# Fitting a nanobody to the Met103–Pro107 stretch of a Nudix hydrolase domain

The target is a Nudix hydrolase domain-containing protein from Verrucomicrobiota, and the chain here may be one domain of it. The binder is a nanobody. Residue numbers simply count along each chain, so they won't match antibody numbering schemes.

Target sequence: MENLKISTKALIIRDNSILVVKKSPDRRQKHYTLPGGKQKADETLHRSLAREVFEETGATIDIEELIWTNERRIHPKGKQERITHKIEYIFRCFIKDGYKAKMGPIPDSNQTGVRWLRIEKLEQYRIAPKRLRATLNDLLLKLD

Starting binder: EVQLVESGGGLVQAGGSLRLSCVASGITVSTSVMAWYRQPPGNERDWVATIWEGYTFYADSVKGRFTVSRDNAKNTLYLQMNSLEPEDTATYYCWDYERDIWGQGTLVTVSS

Backbone model:
């Protein structure tokens, strides 16, 4: 039986900027990613995304269209261990005017910040996963 | 005016315990979403624990060792820190989520 991991992320755009979460795992490698996280077994994708975004950023979002999916099978080191089947979803989301980027009440353990990154300067930042960095320009162009 | 004042930091050997206090004025701790953060030397602030409506949440690095609690009569938030490790060395801050207000911090040094 494969391990199934489903995660959702929010692409929140305002004033030519995207809302991101700063992660600092082991304090050695700092990067930015979209808010969101793993789905709980008793949640829909929308409920999971709304909960995770609120926990990490304190933001209440309006969830619109699904704009990107990715499916991967991840083999454990060595072998004979379970394969992880990872499915990732990105939704286009909107946030109320007046929200100011800040840590949410229940951040992720590796989370150290929340901020807006200007779209024109995204290449200056370490964004993870690398596949997300590769596709962000395409996603942002498709979103008028 | 809201103020948060941390105390109880100090030098402790690895394996030891400390209890930090955060005395609040201008807010009611029992109805607030409050958290502990820590800033290791030369690093950013890291989330440690949150207390919200009688629920508690912990960063993975402190689960099982740290306990957040409050005393409503004293309007005080606590952080009980057990089984301390040198990596727990940091300035510890109390934070009020809704008002985004921080205390001045209290230093904890854990020696090996």
């Amino acid at each position: 039986m494969e391990n199934l991991k489903i995660s959702t992320k929010a692409l929140i755009i305002r004033d030519n900027s995207i809302l991101v979460v700063k992660k600092s795992p082991d304090r050695r490698q700092k990067h930015y990613t979209l808010p969101g996280g793993k789905q709980k077994a008793d949640e829909t994708l929308h409920r999971s995304l709304a909960r995770e975004v609120f926990e990490e950023t304190g933001a209440t979002i309006d969830i619109e269209e699904l704009i990107w999916t990715n499916e991967r099978r991840i083999h454990p080191k060595g072998k004979q261990e379970r394969i992880t089947h990872k499915i990732e979803y990105i939704f286009r989301c909107f946030i109320k005017d007046g929200y100011k980027a800040k840590m949410g009440p229940i951040p992720d353990s590796n989370q150290t910040g929340v901020r807006w990154l200007r779209i024109e300067k995204l290449e200056q930042y370490r964004i993870a996963p690398k596949r997300l960095r590769a596709t962000l320009n395409d996603l942002l162009l498709k979103l008028d | 005016e809201v103020q948060l004042v941390e105390s109880g930091g100090g030098l402790v050997q690895a394996g030891g315990s400390l209890r930090l206090s955060c005395v609040a004025s201008g807010i009611t701790v029992s109805t607030s979403v409050m958290a502990w953060y820590r800033q290791p030397p030369g690093n950013e602030r890291d989330w440690v624990a949150t207390i919200w409506e009688g629920y508690t949440f912990y960063a993975d690095s402190v689960k099982g060792r740290f306990t957040v609690s409050r005393d409503n009569a004293k309007n005080t938030l606590y952080l009980q820190m057990n089984s301390l490790e040198p990596e727990d060395t940091a300035t510890y801050y109390c934070w009020d989520y809704e008002r985004d207000i921080w205390g001045q911090g209290t230093l904890v040094t854990v020696s090996s």

Every structure and every binding outcome below was computed; nothing was measured in a lab.

## The site and the starting contacts

The modelled site on the target had two characters. One was basic: Lys22, Arg27, Lys30 and Lys102. The other was mostly nonpolar: Phe54 on a helix, plus the loop stretch Met103, Gly104, Pro105, Ile106 and Pro107.

The binder's framework handled much of the basic side. Its Glu44 formed salt bridges with the target's Lys22 and Lys30, and Asp46 formed one with Arg27. Framework Tyr37 rested on Met103, and Trp47 on Ile106 and Pro107.

The loops covered the rest. In CDR2, Trp52 lay against Phe54 and Ile106, Phe57 against Ile106, and the side chain of Thr50 hydrogen-bonded to the backbone of Pro105. In CDR3, Trp95 sat on Met103, while Tyr97 covered Lys102, Gly104 and Pro105.

Each round mutated the working design, meaning the best version so far.

## Aromatic side chains of CDR2 and CDR3

Round 1 combined three mutations: aspartate in place of Trp52, tryptophan in place of Phe57 and aspartate in place of Tyr97. In this variant, the bond with the target was predicted to be far weaker than in the working design, which stayed as it was. The binder could no longer be placed reliably on the target, so there were no new contacts to read. Two aromatic rings that had covered nonpolar surface became small, charged side chains, which probably hurt, even with Lys102 near position 97. The three effects can't be separated.

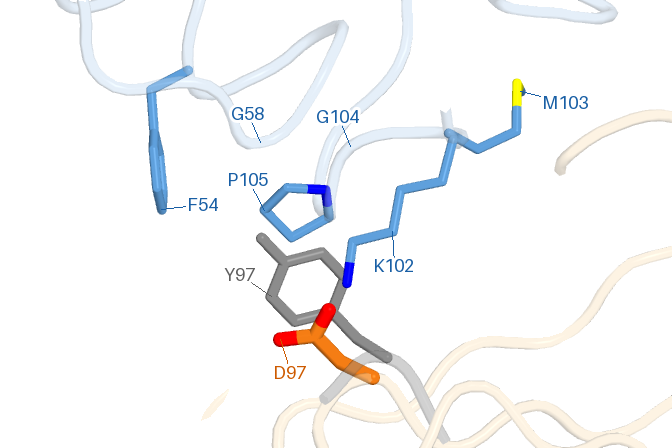
Close-up of aspartate in place of Tyr97, laid onto the earlier design's pose, with the old side chain gray, the new one orange and target residues including Lys102, Gly104 and Pro105 blue. These views use one predicted model apiece and draw its polar contacts as dashes; the text goes by what most predictions agree on, which may be fewer bonds.

Round 2 put valine in place of Trp52 and leucine in place of Phe57. Predicted affinity for the target after this pair was greatly reduced, and neither mutation was kept. Again the modelled complex had no dependable arrangement. Both new side chains are nonpolar, like the ones they replaced, but smaller and without a ring. A likely reading is that they covered too little of Phe54 and Ile106.

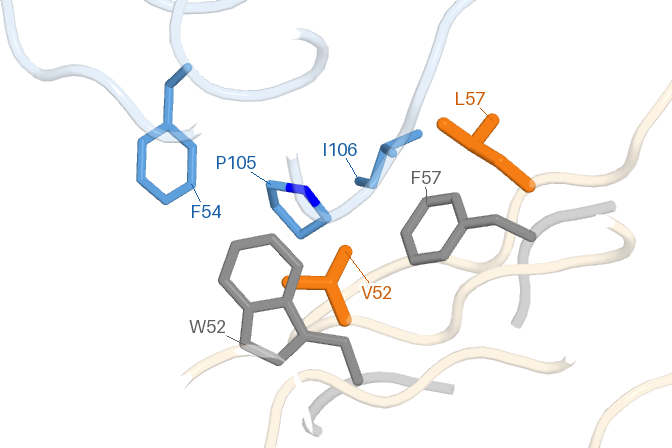
Close-up of valine in place of Trp52 and leucine in place of Phe57, with target residues Phe54, Pro105 and Ile106.

Round 3 was a single mutation in CDR3, phenylalanine in place of Trp95. In terms of binding, it was predicted to be a large step backward from the working design, so Trp95 stayed. Tryptophan had rested on the target's Met103; with phenylalanine, the model gave no trustworthy placement. Phenylalanine is also aromatic but smaller, so lost contact area may be part of the answer. With no other mutation present, the predicted loss belongs to this swap.

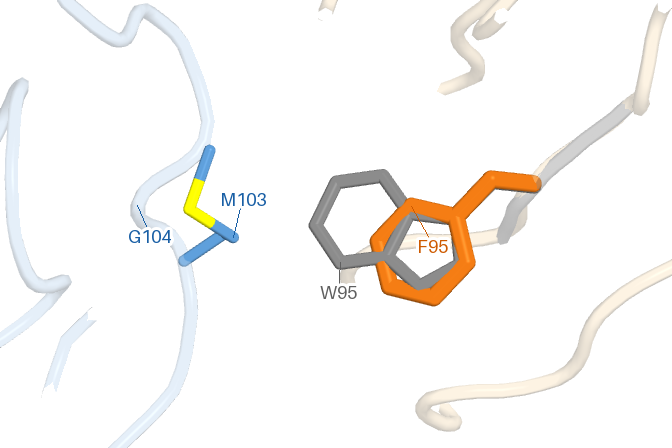
Close-up of phenylalanine in place of Trp95, laid onto the earlier design's pose, with target residues Met103 and Gly104.

Round 4 moved to the later part of CDR2, with aspartate in place of Phe57 and valine in place of Ala59. The bond with the target was predicted to be much weaker than in the working design, which was left unchanged. Phe57 had covered the target's Ile106, whereas Ala59 had only grazed Ser109. Neither contact could be traced afterwards. A charged aspartate is a poor partner for isoleucine, which is the likelier problem, though valine was never tested separately.

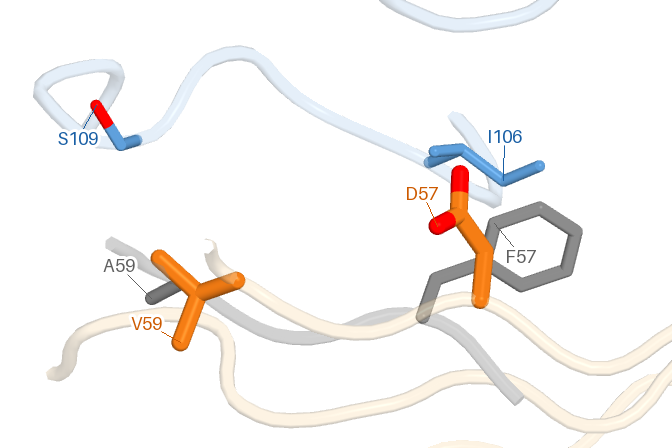
Close-up of aspartate in place of Phe57 and valine in place of Ala59, with target residues Ile106 and Ser109.

Round 5 paired valine in place of Thr50 with phenylalanine in place of Tyr97. Affinity was predicted to fall sharply, and both original residues were retained. The binder's position on the target became uncertain. Valine has no hydroxyl, so it could not make the side-chain hydrogen bond that Thr50 had made to the backbone of Pro105. Phenylalanine keeps the aromatic ring and loses only tyrosine's hydroxyl. The pair doesn't show which change mattered.

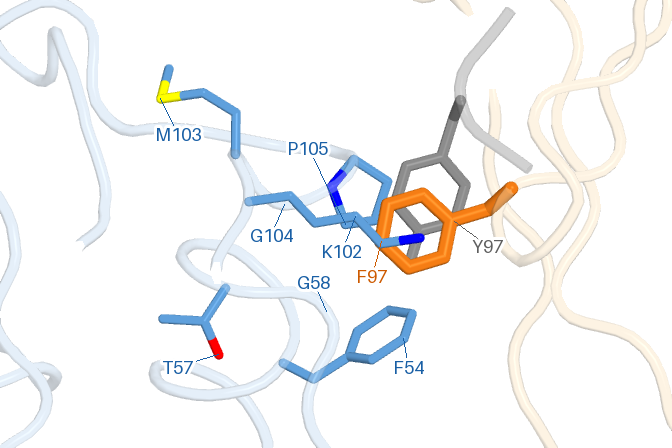
Close-up of phenylalanine in place of Tyr97, with target residues including Phe54, Lys102, Gly104 and Pro105.

Round 6 brought methionine in place of Val33, leucine in place of Trp52 and valine in place of Tyr97. In terms of binding, the trio was predicted to be a major step backward, and the working design carried on without it. Val33, in CDR1, had made only slight contact with Pro105, so the larger contacts at stake were those of Trp52 and Tyr97. Both lost their aromatic rings here, which may explain the unreliable placement, although methionine can't be cleared of blame.

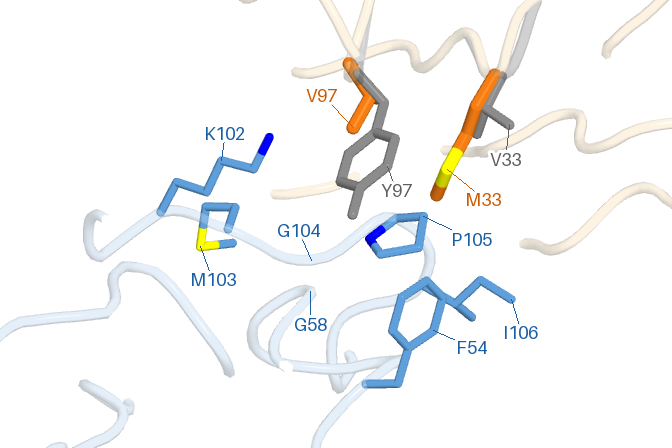
Close-up of valine in place of Tyr97 and methionine in place of Val33, laid onto the earlier design's pose, with target residues including Lys102, Pro105 and Ile106.

## Thr50 and the backbone of Pro105

Round 7 tested phenylalanine in place of Thr50, alone. The resulting bond with the target was predicted to be far weaker than the working design's, and threonine was kept. Thr50 had been hydrogen-bonding through its side chain to the backbone of the target's Pro105. Phenylalanine cannot do that and is much bulkier, and the modelled complex lost its defined arrangement.

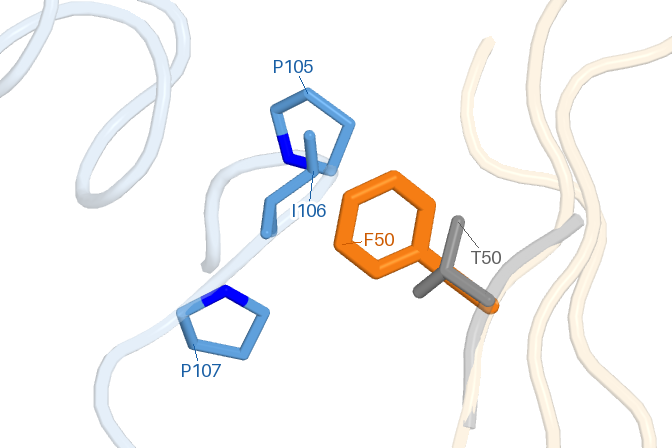
Close-up of phenylalanine in place of Thr50, laid onto the earlier design's pose, with target residues Pro105, Ile106 and Pro107.

Round 8 joined valine in place of Phe57 to glutamine in place of Tyr97. Predicted affinity after the two mutations was heavily reduced, and neither was adopted. The old rings had covered Ile106 from CDR2 and Lys102, Gly104 and Pro105 from CDR3. Valine is nonpolar but small, and glutamine is polar with no ring. Losing both aromatic surfaces together plausibly left the binder without a settled position.

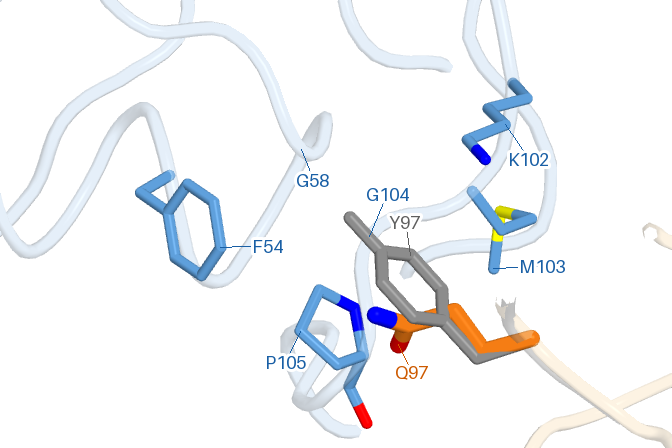
Close-up of glutamine in place of Tyr97, laid onto the earlier design's pose, with target residues including Lys102, Gly104 and Pro105.

Round 9 returned to position 50 with tryptophan in place of Thr50. In terms of binding, this was predicted to be a severe step backward from the working design, which kept its threonine. Tryptophan is far larger than threonine and has no hydroxyl to replace the one bonded to Pro105's backbone. Either difference could account for the loss of a dependable pose.

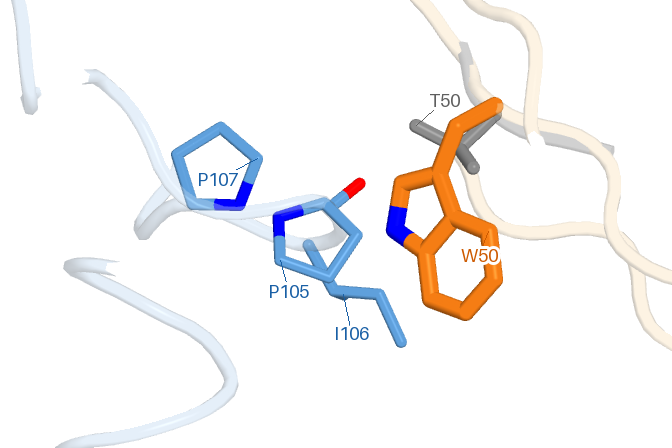
Close-up of tryptophan in place of Thr50, laid onto the earlier design's pose, with target residues Pro105, Ile106 and Pro107.

Round 10 combined asparagine in place of Thr50, glycine in place of Phe57 and leucine in place of Tyr97. The bond was predicted to be much weaker than in the working design, and all three mutations were dropped. Asparagine can still form hydrogen bonds, but glycine offers no side chain to cover Ile106, and leucine has no ring for the surface around Lys102 and Pro105. The losses at 57 and 97 may have been enough, but the combination leaves that open.

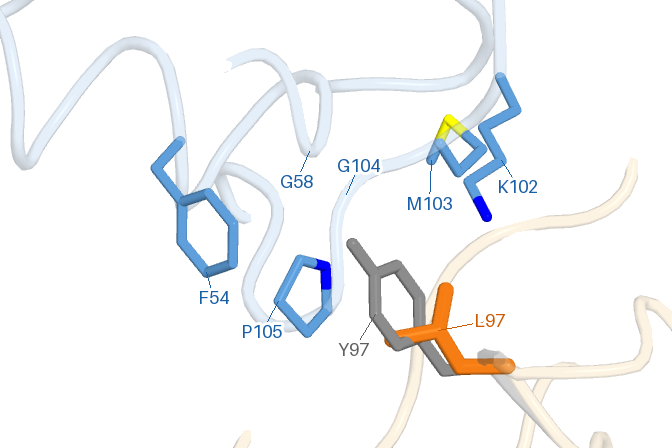
Close-up of leucine in place of Tyr97, laid onto the earlier design's pose, with target residues including Lys102, Gly104 and Pro105.

## The Ile106 side of CDR2

Round 11 put proline in place of Phe57 and methionine in place of Ala59. Affinity for the target after the pair was predicted to be improved, so both mutations were carried forward. Pro57 still rested on the target's Ile106, and the binder's Tyr55 now joined it there. Glu44 gained a hydrogen bond to Ser24, while Asp46 lost its salt bridge with Arg27. Met59 made no lasting contact. The extra nonpolar cover on Ile106 may have helped, but the two mutations can't be ranked against each other.

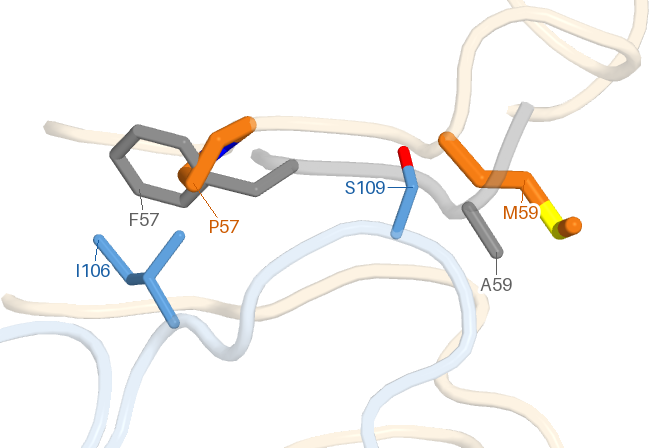
Close-up of proline in place of Phe57 and methionine in place of Ala59, with target residues Ile106 and Ser109.

Round 12 built on that design with leucine in place of Tyr55, valine in place of Trp95 and arginine in place of Tyr97. In terms of binding, the trio was predicted to be a very large step backward, and the working design was not altered. Three aromatic residues that had touched Ile106, Met103 and the Lys102–Pro105 region were gone. Arginine also placed a positive charge near the target's Lys102, which should repel it. No reliable arrangement remained from which to divide the blame.

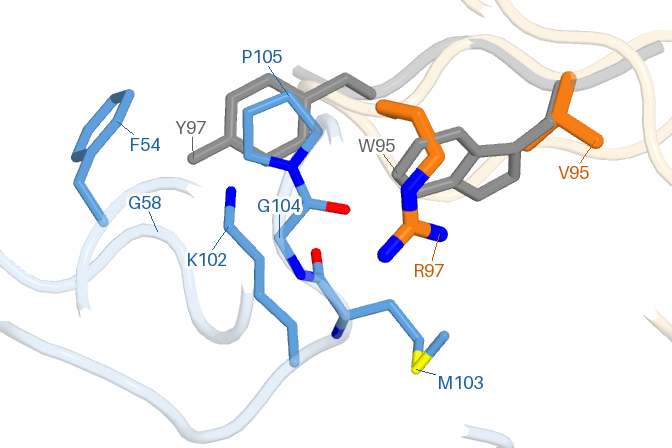
Close-up of arginine in place of Tyr97 and valine in place of Trp95, laid onto the earlier design's pose, with target residues including Lys102, Met103 and Pro105.

## Thr50 beside Ile106

Round 13 made the smallest change yet at position 50, serine in place of Thr50. The bond with the target was predicted to be weaker than in the working design, so threonine stayed. This time the binder could still be placed. Ser50 kept the hydrogen bond to Pro105's backbone but lost the contact Thr50 had been making with Ile106, and Glu44 lost its hydrogen bond to Ser24. Serine lacks threonine's methyl group, which fits the missing nonpolar contact.

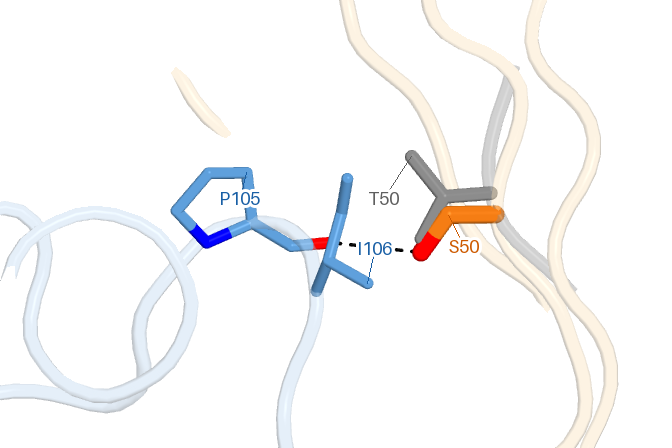
Close-up of serine in place of Thr50, with target residues Pro105 and Ile106.

Round 14 tried the opposite trade, leucine in place of Thr50. Affinity was predicted to be drastically reduced, and the mutation was not kept. Leucine is nonpolar enough to suit Ile106 but cannot make the side-chain hydrogen bond to Pro105's backbone. The modelled complex again had no dependable arrangement, which suggests that greasy contact alone did not compensate.

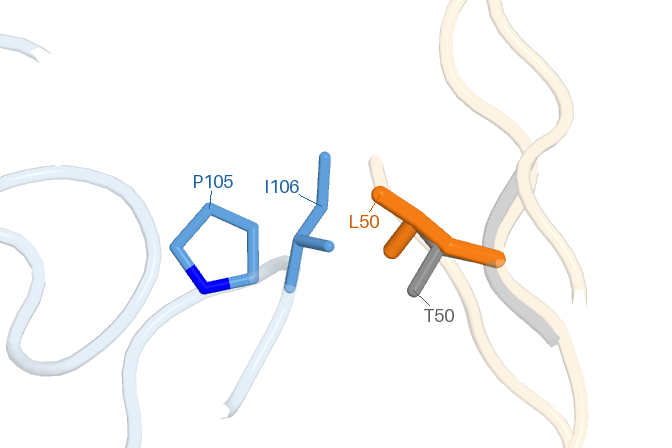
Close-up of leucine in place of Thr50, laid onto the earlier design's pose, with target residues Pro105 and Ile106.

## CDR3 at Lys102, and CDR2 opposite Ile106

Round 15 paired tryptophan in place of Tyr55 with serine in place of Tyr97. In terms of binding, the pair was predicted to be a steep step backward from the working design, and both tyrosines remained. Tryptophan kept an aromatic ring near Ile106, but serine is small and polar and gave up the broad cover over Lys102, Gly104 and Pro105. That makes serine the likelier culprit, though the pair doesn't prove it.

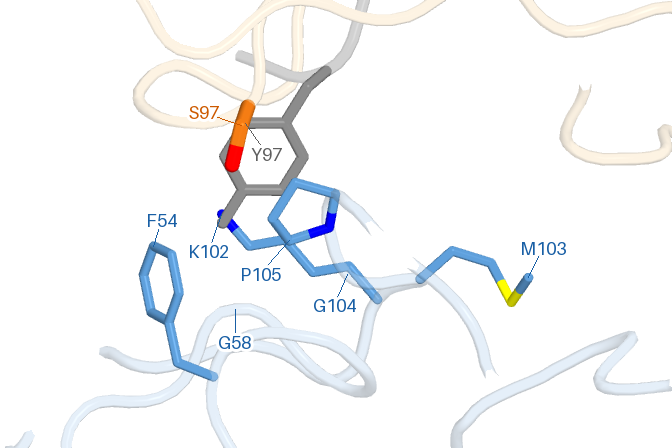
Close-up of serine in place of Tyr97, with target residues including Lys102, Gly104 and Pro105.

Round 16 made one mutation, phenylalanine in place of Tyr97. The bond with the target was predicted to be stronger than in the working design, and Phe97 was carried forward. It kept the contacts with Lys102, Gly104 and Pro105, added Phe54 and Gly58, and its own backbone hydrogen-bonded to Lys102. Trp95 also reached Pro105. Dropping the polar hydroxyl may suit this largely nonpolar surface. The same swap had failed in round 5 beside Val50, but the rest of CDR2 was different then too.

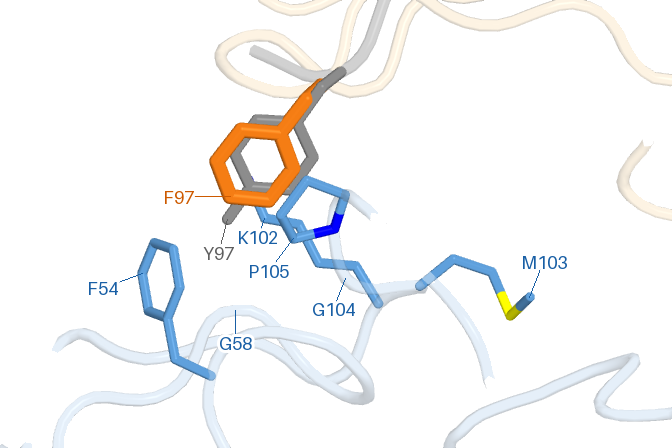
Close-up of phenylalanine in place of Tyr97, with target residues including Phe54, Gly58, Lys102 and Pro105.

Round 17 changed three CDR2 positions: glycine in place of Glu53, glycine in place of Tyr55 and tyrosine in place of Pro57. Predicted affinity after the three mutations was improved, and all of them entered the working design. Glu53 had made no lasting contact, and neither did Gly53. Gly55 gave up Tyr55's contact with Ile106, while Tyr57 kept the one Pro57 had made. A large aromatic ring at 57 may cover Ile106 well enough alone, but the contact list doesn't really explain the gain.

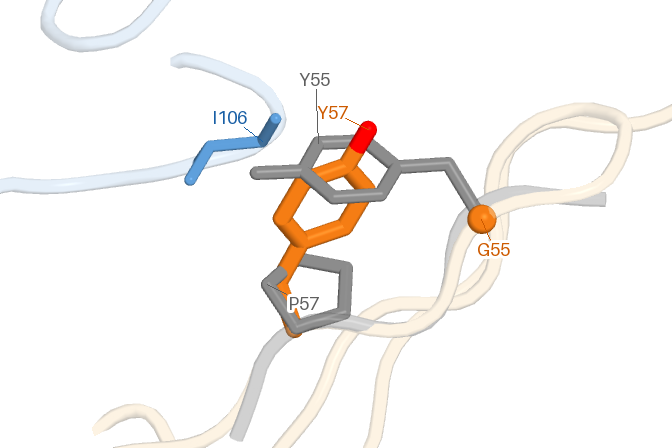
Close-up of tyrosine in place of Pro57 and glycine in place of Tyr55, with target residue Ile106.

Round 18 combined phenylalanine in place of Trp52, valine in place of Phe97 and glutamine in place of Glu98. In terms of binding, it was predicted to be a huge step backward, and the working design kept all three of its residues. Trp52 had been touching Phe54, Pro105 and Ile106, and Phe97 had its wide set of contacts around Lys102. Both replacements are smaller, so lost nonpolar cover is a fair guess. Glu98 had only brushed Lys102, and its share is unknown.

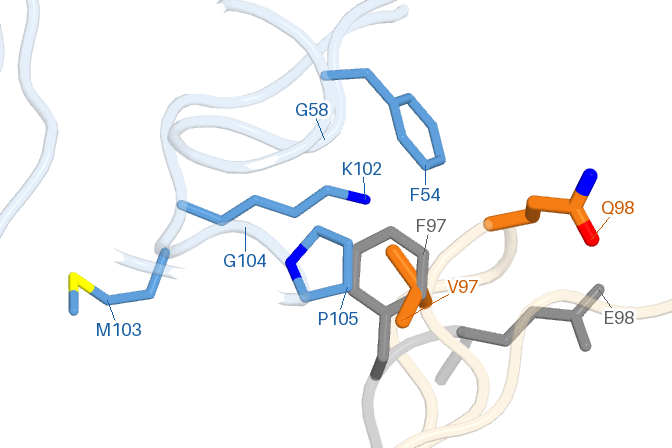
Close-up of valine in place of Phe97 and glutamine in place of Glu98, with target residues including Phe54, Lys102 and Pro105.

The overall best was therefore the design from round 17, predicted to bind far better than the start. It carries Gly53, Gly55, Tyr57, Met59 and Phe97.

Final binder: EVQLVESGGGLVQAGGSLRLSCVASGITVSTSVMAWYRQPPGNERDWVATIWGGGTYYMDSVKGRFTVSRDNAKNTLYLQMNSLEPEDTATYYCWDFERDIWGQGTLVTVSS

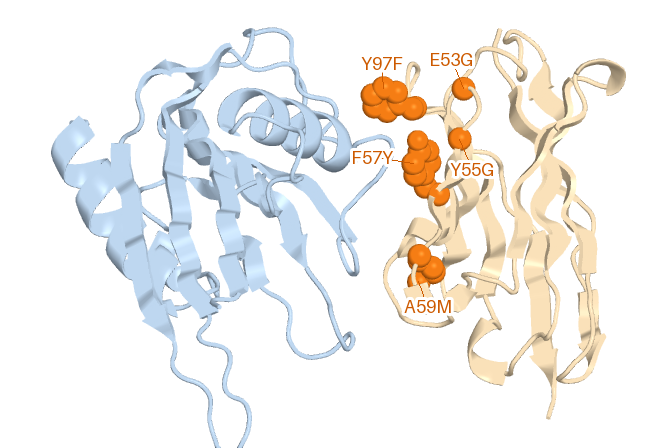
The whole final complex, with the target pale blue, the binder pale orange and the side chains that differ from the start shown as orange spheres.

## What this target wants from a binder

The predictions favor a broad nonpolar cover over Phe54 and the Met103–Pro107 stretch, held by a few well-placed polar contacts.

At position 97, they favor phenylalanine. Tyrosine was workable, but every variant with a charged, polar or non-aromatic residue there did far worse, always alongside other mutations. At 52, tryptophan is the safe choice, since all four replacements came in failed combinations. At 95, tryptophan also looks worth keeping: phenylalanine failed on its own, even though Trp95 is not among the main contacts of the final model.

Position 50 wants a small side chain that can both hydrogen-bond to Pro105's backbone and touch Ile106. Threonine does both. Serine managed only the first and was predicted to be weaker, while phenylalanine, tryptophan and leucine, each tested alone, were far worse.

Position 57 should cover Ile106, and tyrosine did so in the best design. Proline also worked in its setting, so a ring is not strictly required, but aspartate and glycine look risky. Position 55 seems able to go without a side chain when Tyr57 is present, though those changes were never separated.

On the basic side, the final model keeps Glu44 paired with Lys22 and Lys30, and Asp46 with Arg27. Opposite charges make sense there, but neither position was mutated, so their importance is inferred from contacts alone.